The target is the bacterial Immunity protein 53: MKNFQWLENWYESHHDGDWEHTYGIRIETIDNPGWKIEIDIAETKFENLEQIFCLIENNENDWHGIEIKNKKYTAVGDIKKLDFLIGKFRNIISTFSKKIIVAFEE

The starting antibody Fv, with heavy chain (HC) and light chain (LC) each numbered sequentially, is: VH: QVQLQQSAAELARPGASVKMSCKASGYQNTIFLDHWIKQRPGQGLEWIGYIVTEMGSAEYNQKFRDKTTLTADKSSSTAYMQLSSLTSEDSAVYYCARLNIIAEHNLYWGQGTLVTVSA VL: QAVVTQESALTTSPGETVTLTCRSSTGDVTDGDDINWVQEKPDHLFTGLIGGIGTRSPGVPARFSGSLIGDKAALTITGAQTEDEAIYFCALNEEIRLVFGGGTKLTVL

Folding the sequences together gives this model.
Amino acid sequence: MKNFQWLENWYESHHDGDWEHTYGIRIETIDNPGWKIEIDIAETKFENLEQIFCLIENNENDWHGIEIKNKKYTAVGDIKKLDFLIGKFRNIISTFSKKIIVAFEE
Amino acid sequence: QVQLQQSAAELARPGASVKMSCKASGYQNTIFLDHWIKQRPGQGLEWIGYIVTEMGSAEYNQKFRDKTTLTADKSSSTAYMQLSSLTSEDSAVYYCARLNIIAEHNLYWGQGTLVTVSA
Amino acid sequence: QAVVTQESALTTSPGETVTLTCRSSTGDVTDGDDINWVQEKPDHLFTGLIGGIGTRSPGVPARFSGSLIGDKAALTITGAQTEDEAIYFCALNEEIRLVFGGGTKLTVL
Repeated sequence: MKNFQWLENWYESHHDGDWEHTYGIRIETIDNPGWKIEIDIAETKFENLEQIFCLIENNENDWHGIEIKNKKYTAVGDIKKLDFLIGKFRNIISTFSKKIIVAFEE
Repeated sequence: QVQLQQSAAELARPGASVKMSCKASGYQNTIFLDHWIKQRPGQGLEWIGYIVTEMGSAEYNQKFRDKTTLTADKSSSTAYMQLSSLTSEDSAVYYCARLNIIAEHNLYWGQGTLVTVSA
Repeated sequence: QAVVTQESALTTSPGETVTLTCRSSTGDVTDGDDINWVQEKPDHLFTGLIGGIGTRSPGVPARFSGSLIGDKAALTITGAQTEDEAIYFCALNEEIRLVFGGGTKLTVL
């Protein structure tokens, strides 16, 4: 559950007395069976990110789907995908949160 | 679907610089980044860094931070890598590899650019 | 930093099932890790096969599958073909930073 520990730390870094009263993280089971994760991304650097729902289905026991819409990361997956789905969110955060040299050609 | 075309082989002298390109074609409707990877003859793969072409932001492996410069041209969907202060250690094939960071984590590879540094 | 370890070479025959493994020095490979498998064929032809442990790239034959076996990531070729003779690299994705294994030379005789 290495990505779950990361998510705890991310939440800790984003609560400010206001954010956590409006926004949050929701993790629930679904009857496929599987997991659903919803993470609000409003008031983050990537709040305007959009991703049309994309389902990847390798077989009935190995599938996941990701959508980013209305300032919310929504991910679903089979019963073994919980930490994996958190890991996909972690990759998004890592890409957009790092201090990186801005390097366009002129 | 996506295809990456890298620039032609380079022959250079020690101390010079070379700049190579990686141009994408094919449809993309998501955010991606381009990794740069070095392969010396008979050796494995070394990760150099990546660039997010849409944002022009890059991250480097510390080993290559003073050797390489990654840039992008968003309008032409082209990523660039410049190697500076060339030595024989820089003779290698250099690859770009594209990653879709949201929907899938599969890599789409360019054909490589051979750099030969002759003394 | 992590060191990613693969078998140096494996030999199989057409029609056989062969499994390649990928181990990280920093601990077990688990469901939360992001592992890529890449095929290198002669003349430096690289093809991404698998991402996110088990997700095949578009166009990759179904005989290629990715999974976890014990504490390692695995690439299984079910019904190997002579065209599968290649070098196979795994890469651990640590917050977008790639760590490559040394590669496994697969011979199909």

Every structure and binding change we discuss comes from computer prediction, not from laboratory measurement.

## Round 1

Predicted affinity for the HC H105Y + LC D33E variant stays about the same, so we keep the starting design as the parent. In CDR-H3, the histidine grazes target N91, and the tyrosine grazes target K88 instead. Neither acid at LC 33 makes steady contact. HC Y50 gains a hydrogen bond to target K98, without evident benefit.

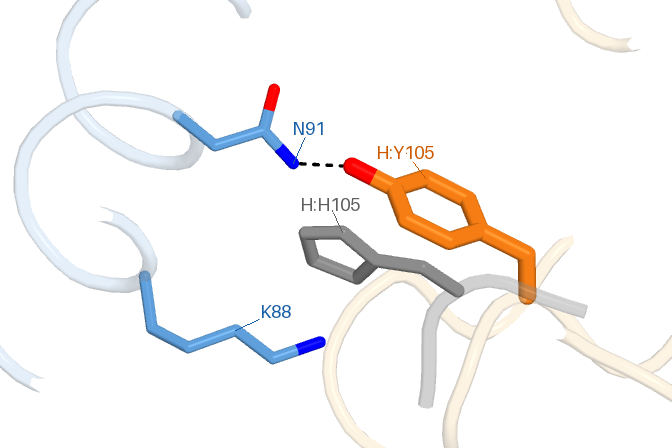
HC H105Y near target K88 and N91, with the old side chain gray, the new one orange and target residues blue. Only one of the repeated predictions is pictured each time, with dashes for its possible hydrogen bonds; the discussion ignores those that don't recur across predictions.

## Round 2

With HC E54D, the binder likely ranks alongside the parent, which stays. Long or short, this CDR-H2 acid only brushes target F104. Elsewhere, the LC D28 backbone gains a hydrogen bond to target K2, while LC D31 approaches the like-charged target D83.

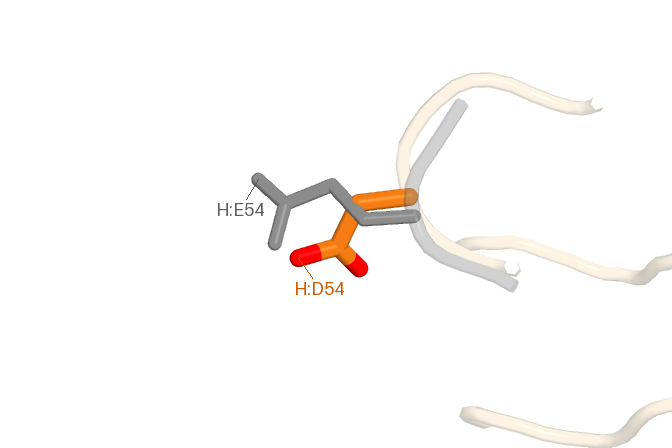
HC E54D, with no target residue close enough to draw.

## Round 3

Modelled affinity after HC I101L stands above that of the parent, and we carry this mutation forward. The CDR-H3 isoleucine rests against target T95, whereas the leucine hydrogen-bonds through its backbone to target K88. Other backbone bonds appear too, from HC N29 and HC I31 to target Q51, and from HC I102 to target H64. Leucine is just as hydrophobic but branches farther from the main chain, which may let the loops settle more snugly.

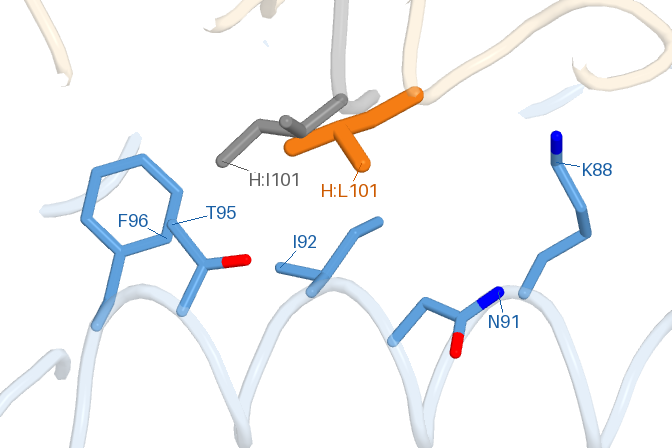
HC I101L with target K88, N91, I92, T95 and F96.

## Round 4

The HC Y50L + LC D33E variant is predicted to bind the target far worse, and we discard it. In CDR-H2, the tyrosine lies against target T95, but leucine finds no steady partner. Despite some new contacts nearby, HC I31 loses its bond to target Q51, and HC V52 leaves target F96. Both acids at LC 33 form a salt bridge with target K2, so suspicion falls on the missing ring, though that change is not tested alone.

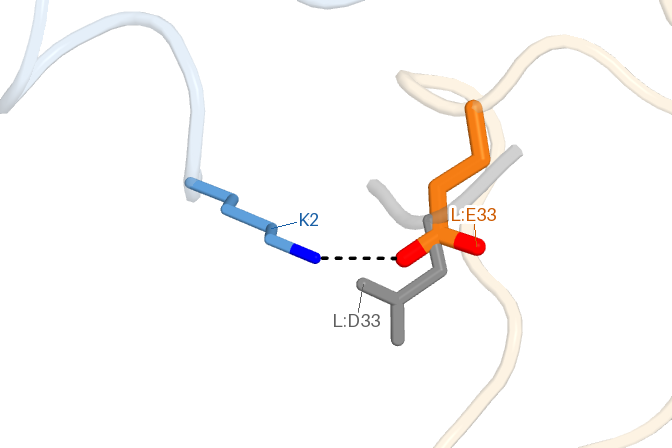
LC D33E beside target K2.

## Round 5

Introducing HC T53M + LC E95D leaves predicted affinity about where it is, and the parent stands. The threonine only skims target F104, and methionine makes no steady contact. In CDR-L3, aspartate gives up glutamate's packing against target R90 but preserves the salt bridge, suggesting that charge matters more here than length.

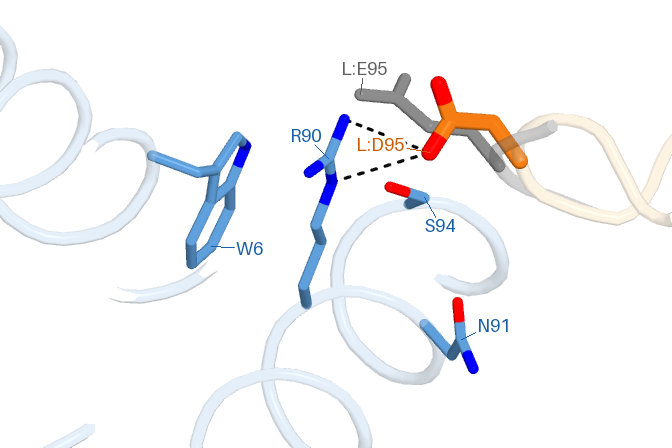
LC E95D with target W6, R90, N91 and S94.

## Round 6

Predicted affinity for the HC L101Y variant drops sharply, so leucine stays. The parent bonds to target K88 through the backbone here, but the variant cannot be placed reliably on the target, leaving no new contacts to read. A bulky, rigid ring plausibly does not fit against this helix.

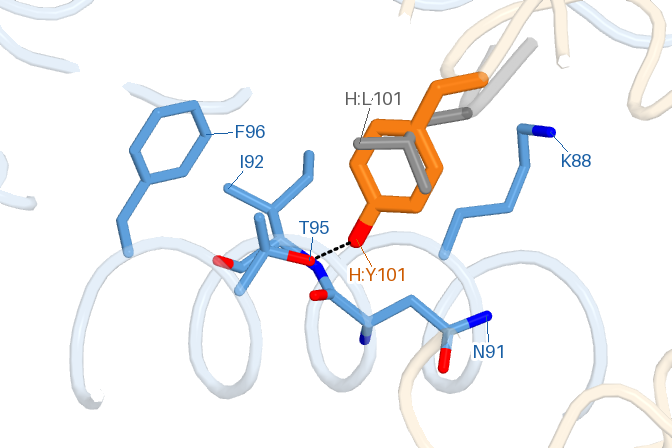
HC L101Y with target K88, N91, I92, T95 and F96.

## Round 7

With LC D28S + G32Y, the binder likely ranks level with the parent, and neither mutation is kept. Both aspartate and serine at LC 28 lack steady contact. The glycine lightly touches target N3 and D83, while the tyrosine bonds to target K2 through its backbone. HC H105 also comes off target K88. This edge of CDR-L1 appears tolerant.

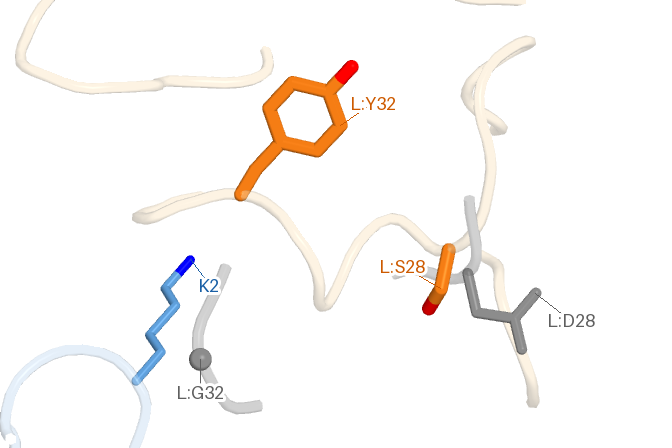
LC G32Y and D28S near target K2, with the old binder laid onto the new pose.

## Round 8

Computed affinity after HC N29S falls below that of the parent, which we retain. The CDR-H1 asparagine bonds to target Q51 through its backbone. Serine still hydrogen-bonds to that residue, but the backbone bond from HC I31 disappears, as does the packing of HC E59 on target K98. New contacts elsewhere do not appear to compensate. Asparagine may help shape the loop so that its main chain meets target Q51.

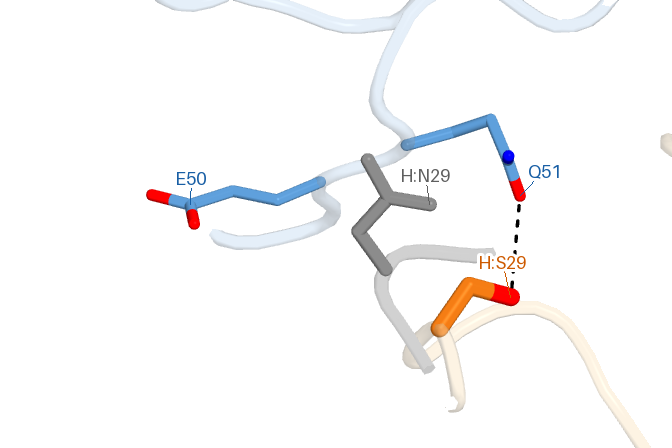
HC N29S near target E50 and Q51, with the old binder laid onto the new pose.

## Round 9

The HC N100R + E104K variant is expected to bind much more weakly, and we set it aside. In the parent, both CDR-H3 residues sit at the fringe of target K88, and the glutamate also grazes target I56, N58 and H64. The variant has no dependable binding pose. Added positive charge near a lysine could be repulsive, but we cannot separate the two mutations.

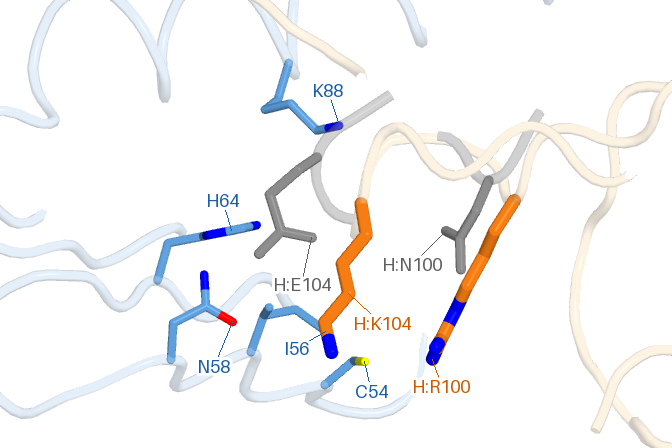
HC N100R and E104K with target C54, I56, N58, H64 and K88, the variant laid onto the earlier design's pose.

## Round 10

Introducing LC I96Y lowers the expected affinity, so the parent remains. The CDR-L3 isoleucine packs against target N91. Tyrosine hydrogen-bonds to it and reaches target T95, which sounds attractive. However, CDR-H1 rearranges its contacts, and HC N29 and HC I31 lose their backbone bonds to target Q51. The larger ring may shift the whole Fv, buying local contacts at a distant cost.

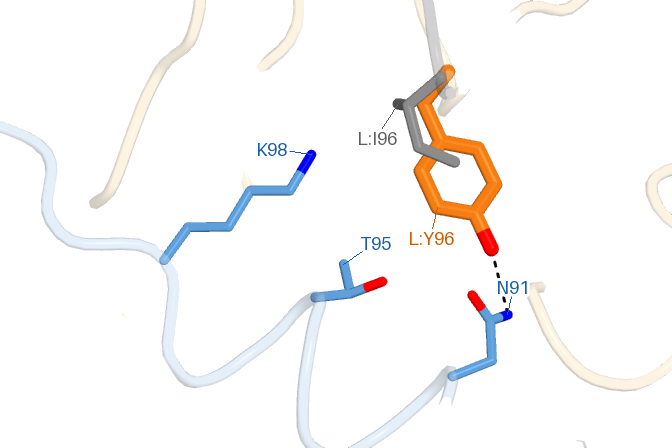
LC I96Y with target N91, T95 and K98, the old binder laid onto the new pose.

## Round 11

Predicted affinity for the HC Y50N + L101Q variant goes down, and we drop the pair. Asparagine loses the tyrosine's contact with target T95. Glutamine trades leucine's backbone bond to target K88 for hydrogen bonds to target T95 and the main chain of target N91. CDR-L1 gains contacts, but CDR-H1 loses some with target Q51 and L49. Either mutation could be responsible; polar bonds may poorly replace the lost packing.

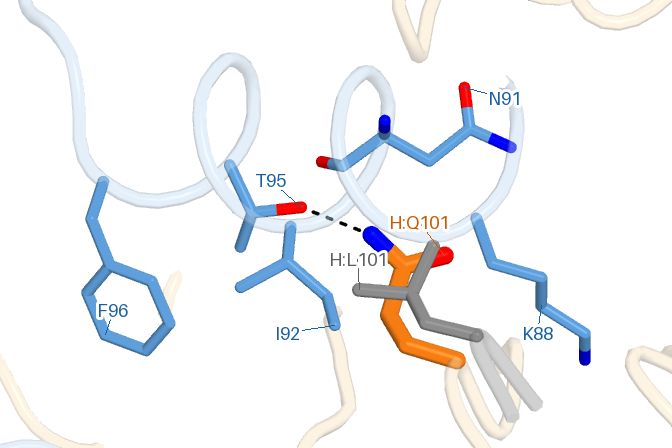
HC L101Q with target K88, N91, I92, T95 and F96.

## Round 12

With HC S57V + LC D34E, the binder likely ranks above the parent and takes its place. The serine packs against target I100, whereas valine only brushes target T95, K98 and V102. At LC 34, aspartate hardly reaches target N91, but the longer glutamate hydrogen-bonds to it and forms a salt bridge with target K88. CDR-L1 also gains contacts with target K2 and N3, while HC T71 and HC A72 release target A103. Glutamate's reach is a tempting explanation, although the mutations arrive together.

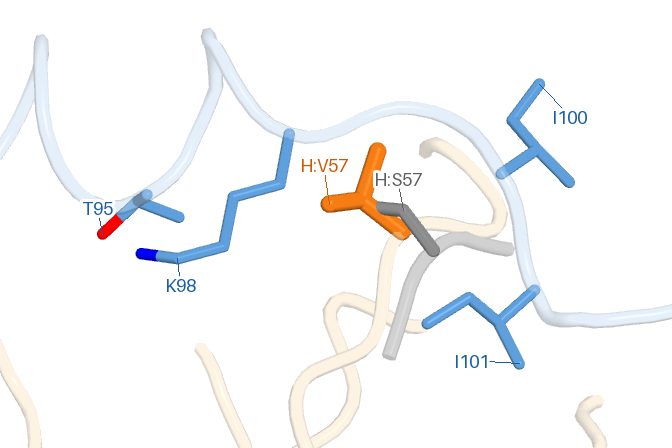
HC S57V with target T95, K98, I100 and I101.

## Round 13

Modelled affinity after HC L101K + LC N93P stands far below that of the parent, so both are rejected. In this parent, the leucine bonds to target K88 and packs on target T95, and the asparagine hydrogen-bonds to target N91. No convincing pose emerges for the variant. Lysine would bring a like charge toward target K88, while proline removes a polar side chain and constrains CDR-L3. Either could be costly.

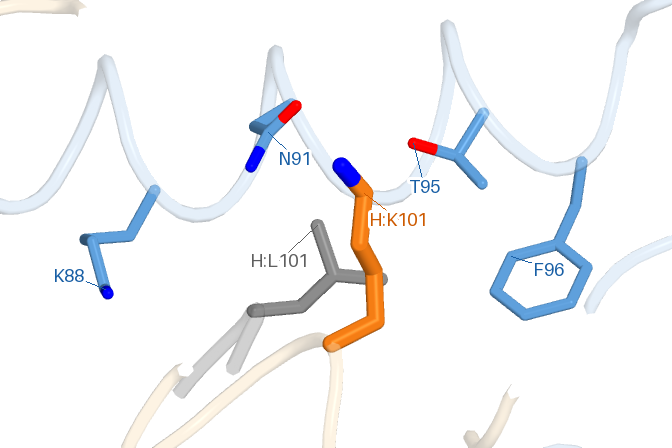
HC L101K with target K88, N91, T95 and F96.

## Round 14

The LC G32S + E34F variant is predicted to bind more weakly, and the parent holds. Serine exchanges glycine's backbone bond to target N3 for a hydrogen bond to target D83. Phenylalanine packs against target F84, G87, K88 and N91, but cannot reproduce glutamate's salt bridge or hydrogen bond. CDR-H3 contacts shift, and HC T30 and HC I102 leave target C54. The site seems to prefer an acid to a ring, though the serine may contribute.

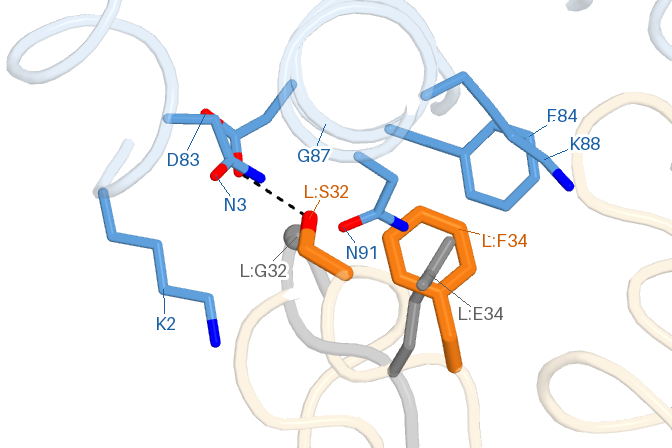
LC E34F and G32S with target K2, N3, D83, F84, G87, K88 and N91.

## Round 15

Introducing LC T30S keeps predicted affinity roughly unchanged, and we stay with the parent. Both small hydroxyl residues just graze target K2. LC E95 gains a hydrogen bond to target S94, while CDR-L1 loses contacts, including the salt bridge from LC E34 to target K88. That cautions us against crediting this bridge alone for the earlier gain.

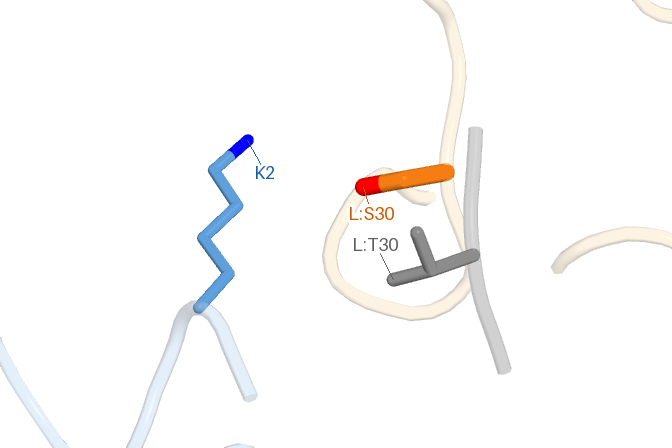
LC T30S beside target K2.

## Round 16

Predicted affinity for the HC G56R + E59G variant goes up, and we adopt both mutations. Glycine at HC 56 only skims target I100, I101, V102 and F104, while arginine packs against that phenylalanine, as its long, flat-tipped side chain is suited to do. Glycine at HC 59 surrenders the packing and salt bridge with target K98, and HC V57 gains contact with target F96. Better packing may outweigh the lost charge pair, but neither mutation is isolated.

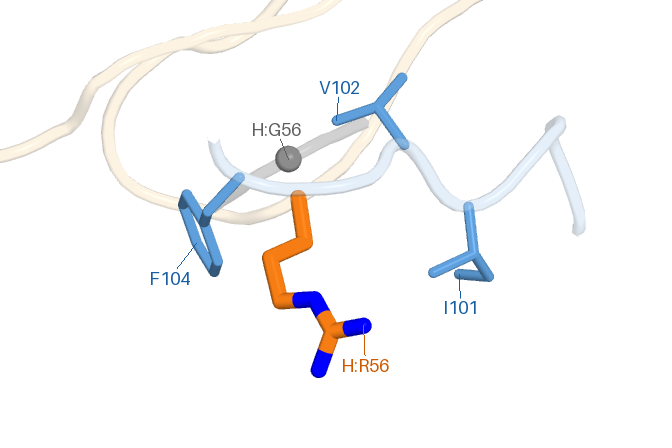
HC G56R with target I101, V102 and F104.

## What the predictions favor

The best design carries HC G56R + S57V + E59G + I101L and LC D34E, and is predicted to bind far better than the start, with a confidently modelled interface.

Its sequence is: VH: QVQLQQSAAELARPGASVKMSCKASGYQNTIFLDHWIKQRPGQGLEWIGYIVTEMRVAGYNQKFRDKTTLTADKSSSTAYMQLSSLTSEDSAVYYCARLNLIAEHNLYWGQGTLVTVSA VL: QAVVTQESALTTSPGETVTLTCRSSTGDVTDGDEINWVQEKPDHLFTGLIGGIGTRSPGVPARFSGSLIGDKAALTITGAQTEDEAIYFCALNEEIRLVFGGGTKLTVL

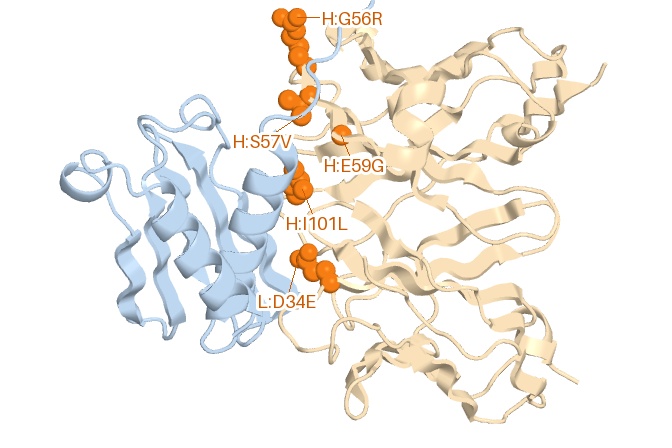
The whole final complex, with the target pale blue, the binder pale orange and side chains that differ from the start as orange spheres.

Along the target helix from K88 to F96, the predictions favor leucine at HC 101, tyrosine at HC 50 and isoleucine at LC 96, all meeting target T95. Hydrophobic HC I31, V52, M55 and V57 gather around target F96. Target Q51 takes backbone bonds from CDR-H1, where asparagine at HC 29 is preferred to serine.

The light chain supplies polar partners: acids at LC 33, 34 and 95 face target K2, K88 and R90, and LC N93 bonds to target N91. At the target's tail, HC R56 packs on F104, and heavy-chain framework residues hold E105, with HC K19 providing a salt bridge.

The predictions argue against tyrosine at HC 101 or LC 96. More tentatively, since these come from paired mutations, they disfavor removing the HC 50 ring, putting a ring at LC 34 or proline at LC 93, making HC 101 polar, and adding positive charge to CDR-H3 near target K88.